The binder covers a patch on a bacterial response regulatory domain-containing protein, made up of the exposed face of one helix and the loops beside it. Hydrophobic side chains run along the patch, with acidic ones at its edge. The binder is a helical minibinder of 94 residues, and its first and third helices face the target.

Target sequence: MLLSQKESLTILIIDDEHLILDIVSEMLNFLNHRAIVTSSAHDGIELFKQKRNEIDAIIVDLIMPDMNGKECYEELRKIDPHIPIVLSTGISDAGSKEGLKNLDVLGFLEKPYTLPQLESILNKIKTADS

Starting binder: DELDPEEEERVKENIEILLQFILGMLELPGLPEEFIEELEDLLDDALDTYDDYEELEESGDPKAMLKAIQRQIKRIVEKLKSIIRKMARAARAQ

In silico complex, binder last:
């Protein structure tokens, strides 16, 4: 009963930590969803421009060397004003959500993403009128 | 012949990330006991790896030890991925 067999989603993950990308891809596959992973904000934005119609939602890390997550969010919104976006927060970012509460995001995920947290976000994506 | 500070820091970060993923998996409700045991064994491996990292600069050969730590991290990642795939198969058999 942990796996949904309904709709398979394609999730774009933008995070500069390769270990995160590797493990979360396996977690998405466990939940019968597909991951497209990118290790920089610029690569993620460019890939989204190219594959927009294939991507159902985006998980983007708040802290990346080339561009912070708020800036990345703003670039992604220029491309698609409606796609579900989830912001990923690091261990030390517990208070940083205050400056981000006005953004149109589906939610926040504190790293590391647990399977229940990921499944909860995926269910929200499936039920949204996107 | 001295350690690269950026490589050393990246290794530390990867161990910390692994610890967080393993602990997060252990928080899943209703895990079968066999997967709890596998995850706890993996947590012990990751904690041992972190201890090795803390002793890195006091070892007899820090460069060789850093490479051994990197190999251990890769093994732990592959074991974690294997556990996740086993959990997926078990869930589908339901």

Every structure and outcome here is computed, with each effect read from a comparison of predicted complexes, and nothing is measured. Each mutant is made from the incumbent, the best design so far, and is judged against it.

## Lys81→Met

The predicted grip of the Lys81→Met variant on the target neither tightens nor loosens. Lys81, on the binder's third helix, forms a salt bridge with the target's Asp22 and lies against Glu26. Methionine touches both but has no charge to pair with them. Elsewhere, the binder's Arg10 gains salt bridges to the target's Asp16 and Glu17, which may offset the loss. The starting design remains the incumbent.

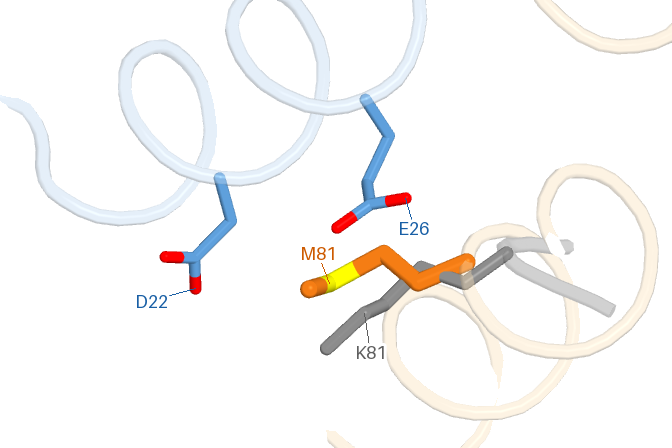
Lys81→Met beside the target's Asp22 and Glu26, with the old side chain in gray, the new one in orange and target residues in blue. In every panel, a dashed line is a polar contact in that particular model; the text counts only contacts that most of the models share.

## Ile17→Phe

The Ile17→Phe form of the binder is predicted to grip the target more tightly. On the first helix, isoleucine rests against the target's Glu17, Leu19 and Ile20. Phenylalanine keeps Ile20 and reaches Pro112 in the neighbouring loop, suggesting that a broad ring spans this hydrophobic stretch better. The target's Glu17 also gains a salt bridge from the binder's Arg10 and a hydrogen bond from its Asn14. This mutant becomes the incumbent.

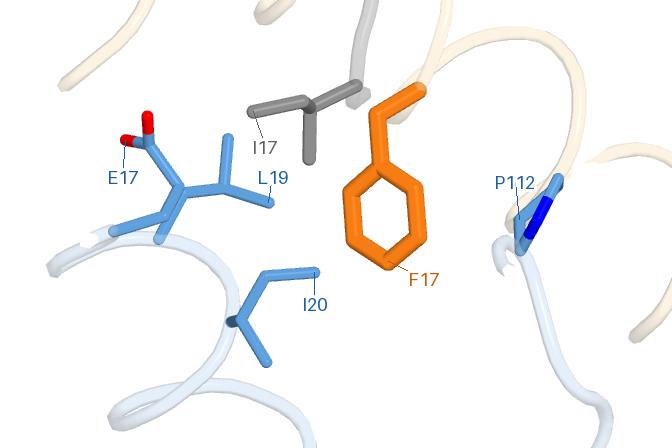
Ile17→Phe with the target's Glu17, Leu19, Ile20 and Pro112.

## Phe21→Val

Note on Phe21→Val: predicted binding goes up. Position 21 lies one helical turn beyond the binder's new Phe17. In the incumbent its ring touches the target's Ile23 and Met27, and the much smaller valine reaches both as well. The binder's Val77, on the third helix, now meets Ile23 too. Removing bulk may let the two helices settle more closely around that residue. Val21 is carried forward.

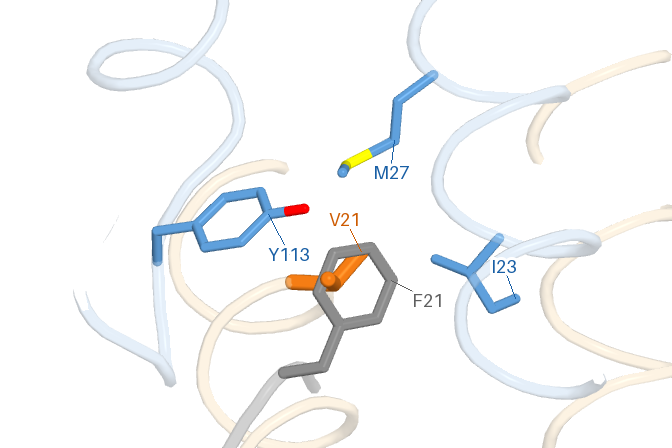
Phe21→Val with the target's Ile23, Met27 and Tyr113.

## Gly24→Ala

Introducing Gly24→Ala into the binder leaves its predicted affinity about where it was. Gly24, on the first helix, only grazes the target's Thr114 and Pro116, whereas alanine's methyl group rests on Thr114. Other contacts shift with it: the binder's Phe17 trades the target's Tyr113 for Lys111, Leu28 picks up Pro116, and Val21 loses Ile23 and Met27. The gains and losses appear to cancel, and glycine stays.

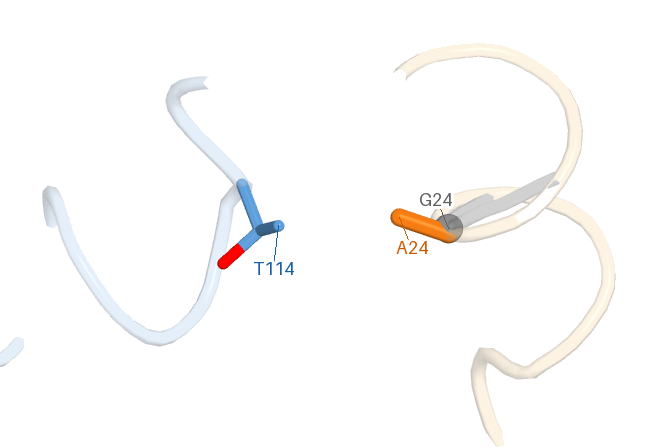
Gly24→Ala near the target's Thr114, with the old binder laid onto the new pose.

## Gln20→Glu

The Gln20→Glu variant brings no predicted gain and no loss. Gln20, on the first helix, lies across the target's loop at Pro112 and Thr114. Glutamate has nearly the same shape and keeps Pro112, but it leaves Thr114 and finds no partner for its charge. The binder's Val21 also loses the target's Met27. These changes seem to matter little, and the incumbent stands.

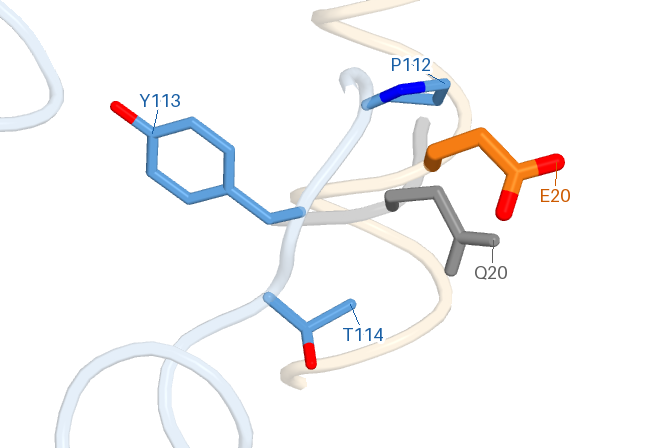
Gln20→Glu beside the target's Pro112, Tyr113 and Thr114.

## Leu28→His

The modelled grip of the Leu28→His variant on the target loosens. Leu28 sits in the loop after the binder's first helix and leans on the target's Phe30. The more polar histidine makes no lasting contact, and the binder's Phe17 loses the target's Tyr113. A nonpolar side chain probably suits this exposed aromatic ring better. Leucine is retained.

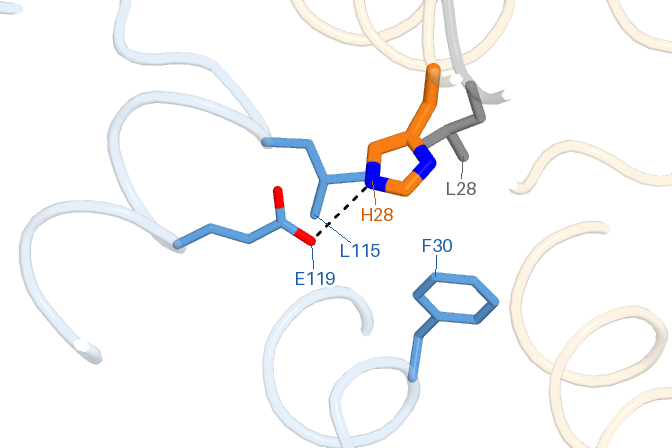
Leu28→His with the target's Phe30, Leu115 and Glu119.

## Glu16→Met

The Glu16→Met form of the binder is expected to grip the target just as tightly. Glu16, on the first helix, only brushes the target's Ile91 and Pro112, and methionine likewise just skims Pro112. A hydrophobic side chain helps when it can be buried, and this one seems too peripheral for that. The swap is not kept.

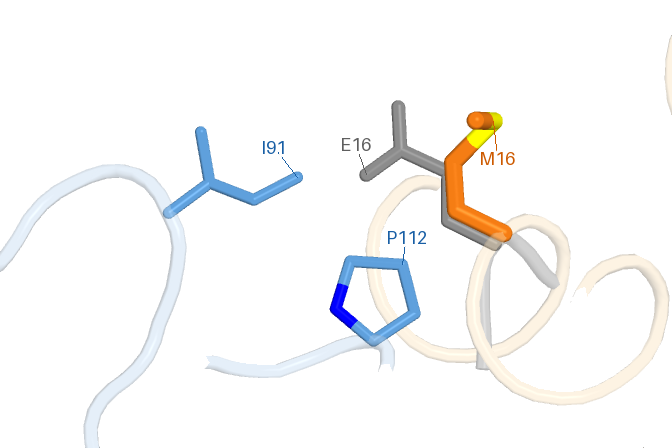
Glu16→Met near the target's Ile91 and Pro112.

## Val77→Ile

Note on Val77→Ile: predicted binding goes down. Val77, on the third helix, sits against the target's Leu19 and Ile23, and isoleucine touches the same residues. The contacts alone do not explain the decline, though the extra carbon may crowd a spot that valine already fills. Valine stays.

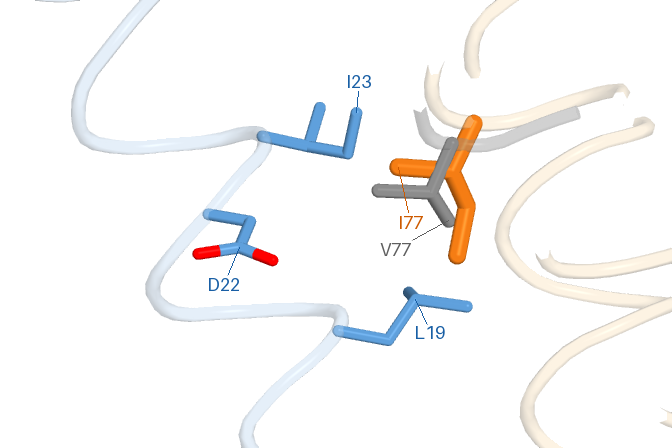
Val77→Ile with the target's Leu19, Asp22 and Ile23.

## Arg10→Tyr

Introducing Arg10→Tyr into the binder lowers its predicted affinity for the target. Arg10, early in the first helix, lies against the target's Glu17, while tyrosine makes only glancing contact with Glu17 and His18. With the positive charge gone, the binder's Glu13 sits close to the like-charged Glu17. The binder's Phe17 also loses Tyr113, and its Val77 loses Ile23. Arginine likely both complements this acidic loop and helps seat the helix, and it is retained.

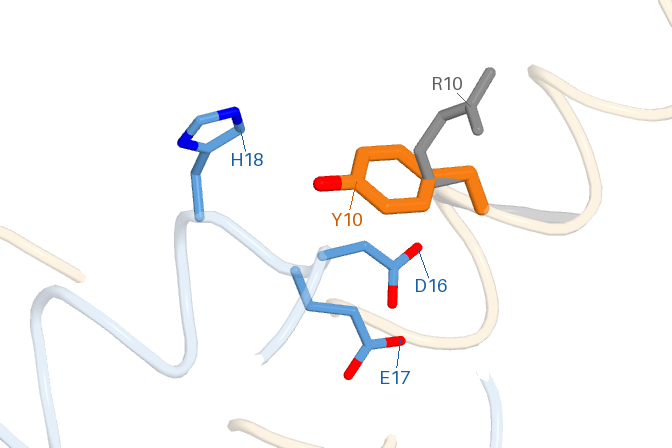
Arg10→Tyr near the target's Asp16, Glu17 and His18, with the old binder laid onto the new pose.

## Lys81→Arg

The Lys81→Arg variant comes out even in predicted binding. Both side chains lie against the target's Asp22 and Glu26, but the salt bridge moves from Asp22 with lysine to Glu26 with arginine. Since uncharged methionine also made little difference, the position seems to accept a long, flexible side chain without depending on a particular charge pair. Lysine stays.

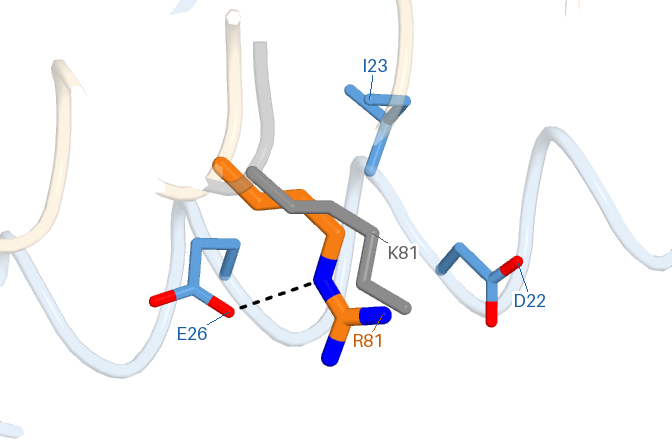
Lys81→Arg with the target's Asp22, Ile23 and Glu26.

## Ala91→Lys

The predicted grip of the Ala91→Lys variant on the target tightens. Ala91, near the end of the third helix, has no stable contact with the target. Lysine is long enough to lie against the target's Phe30 and donate a hydrogen bond to its backbone. This pairing of a nonpolar stem with a polar tip plausibly accounts for the gain, even though the binder's Arg10 no longer packs against the target's Glu17. The mutant takes over as the incumbent.

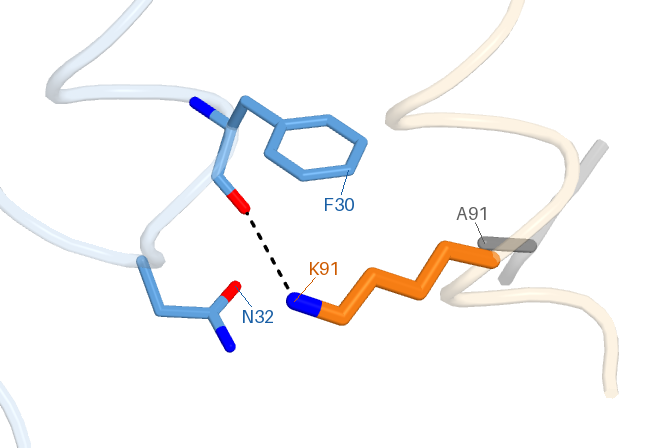
Ala91→Lys beside the target's Phe30 and Asn32.

## Glu37→Asp

The Glu37→Asp form of the binder grips the target about as tightly in the model. Position 37 is on the second helix, away from the interface, and neither residue holds a contact with the target. The swap shortens the side chain and preserves its charge, so little changes for the target. The incumbent stands.

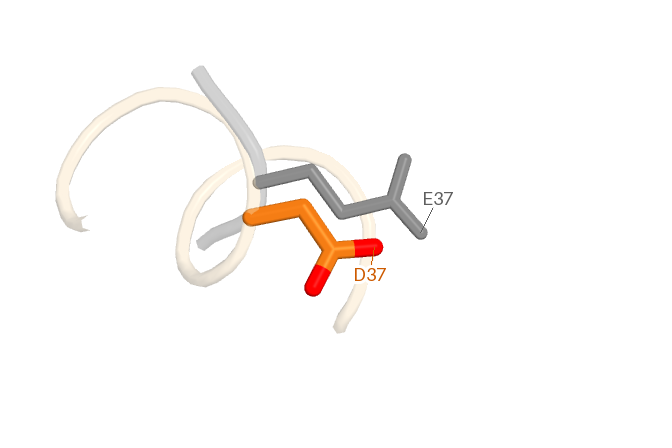
Glu37→Asp, with no target residue close enough to be drawn.

## Gln20→Thr

Note on Gln20→Thr: predicted binding goes up. Glutamine touches the target's Pro112 and Thr114, while threonine keeps Pro112 and meets Tyr113 in place of Thr114. The binder's Phe17 rests on the same proline and tyrosine. A short, branched side chain may fit this part of the loop more snugly than glutamine or the similarly long glutamate. Thr20 joins the incumbent.

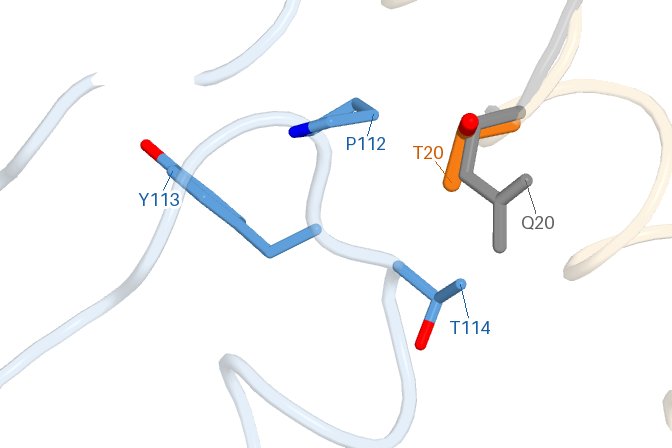
Gln20→Thr beside the target's Pro112, Tyr113 and Thr114.

## Thr49→Ile

Introducing Thr49→Ile into the binder keeps its predicted affinity roughly unchanged. This is another second-helix position, and neither threonine nor isoleucine engages the target from it. The added hydrophobic surface has nothing on the target to cover. Threonine stays.

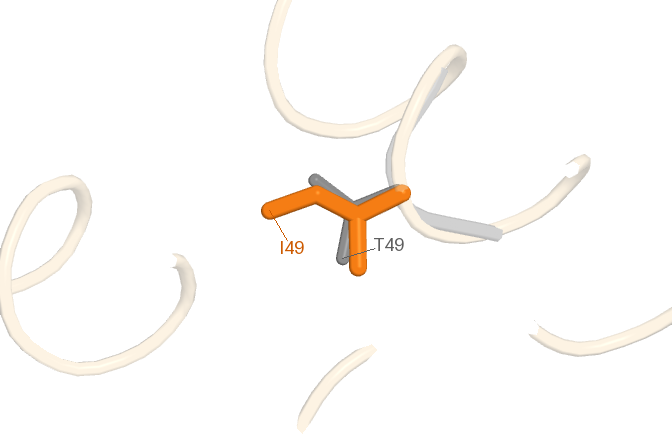
Thr49→Ile, with no target residue near enough to appear.

## Ile84→Trp

The Ile84→Trp variant is predicted to bind the target far worse and is dropped. Ile84, on the third helix, rests on the target's Glu26. Tryptophan spreads over Ile23, Glu26, Met27 and Phe30, but at a cost elsewhere: the binder's Phe17 and Leu18 both lose the target's Leu19, and its Leu80 loses Ile23. The large ring probably acts as a wedge, lifting the binder off the hydrophobic centre. A side chain can touch more of the target and still spoil the overall fit.

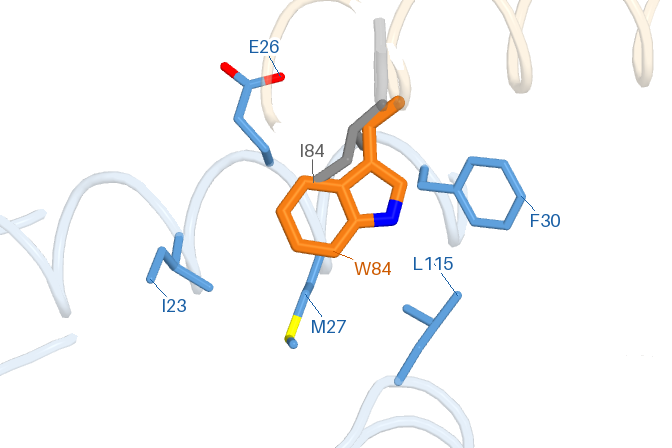
Ile84→Trp with the target's Ile23, Glu26, Met27, Phe30 and Leu115.

## Phe17→Ile

The predicted grip of the Phe17→Ile variant on the target loosens sharply. The swap restores the starting residue in a binder that has since changed around it. Phe17 now spans the target's Leu19, Ile20, Ile23, Pro112 and Tyr113, and isoleucine falls short of Ile23 and Tyr113. The binder's Arg10 loses its salt bridges to Asp16 and Glu17, and its Val77 loses Ile23, while Leu28 gains only a contact with the target's Leu115. The ring appears to set the position of the whole helix, and it stays.

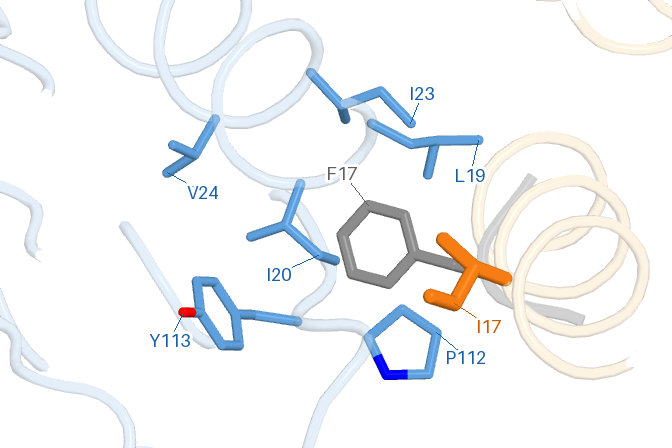
Phe17→Ile with the target's Leu19, Ile20, Ile23, Val24, Pro112 and Tyr113.

## Glu16→Met, revisited

The Glu16→Met form of the current incumbent is again predicted to grip the target just as tightly. As before, glutamate hardly reaches the target's Ile91 and Pro112, and methionine only grazes Pro112. The intervening swaps have apparently left this position at the margin. Glutamate stays.

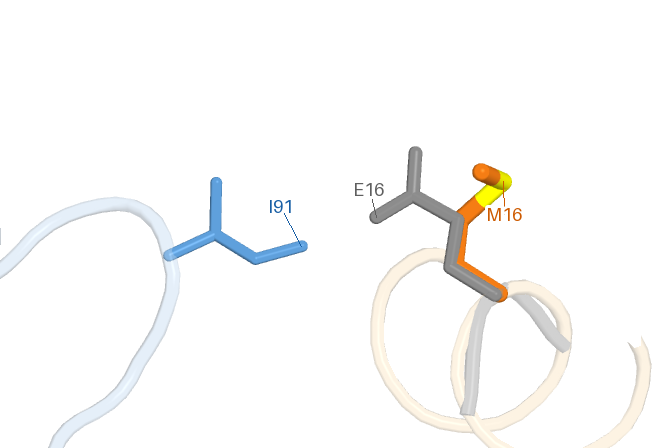
Glu16→Met near the target's Ile91.

## What the target wants

The best design overall carries Ile17→Phe + Phe21→Val + Ala91→Lys + Gln20→Thr. It is predicted to bind far better than the starting design, and its interface is modelled with confidence.

Final binder: DELDPEEEERVKENIEFLLTVILGMLELPGLPEEFIEELEDLLDDALDTYDDYEELEESGDPKAMLKAIQRQIKRIVEKLKSIIRKMARAKRAQ

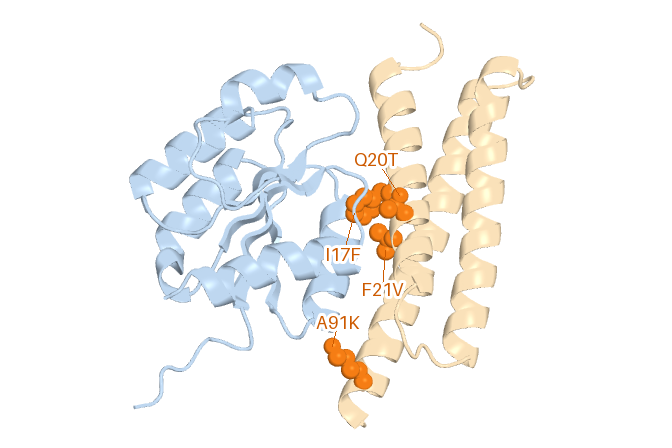
The final complex, with the target in pale blue, the binder in pale orange and the side chains that differ from the start as orange spheres.

The predictions favor a closely fitted hydrophobic centre over the target's Leu19, Ile20, Ile23 and Met27. An aromatic ring at binder position 17 links that helix to the target's Pro112 and Tyr113, with a compact threonine beside it at 20. Valine is preferred to phenylalanine at 21 and to isoleucine at 77. The binder's Leu18 and Leu80 complete the centre, though neither was varied.

At the acidic edge, the models favor arginine at binder position 10, paired with the target's Asp16 and Glu17, and the binder's Asn14 adds a hydrogen bond to Glu17. The binder's Arg85 pairs with the target's Glu26, while position 81 accepts lysine, arginine or methionine. At the far end, the target's Phe30 is covered by the binder's Met87, Ala88 and Lys91, with the lysine also reaching its backbone. Leucine fares better than histidine at binder position 28.

The predictions argue most strongly against tryptophan at binder position 84 and against giving up the ring at 17. Extra bulk at 77 and tyrosine at 10 are also best avoided. The swaps tried at the marginal positions 16 and 24, and on the second helix, offer no predicted benefit.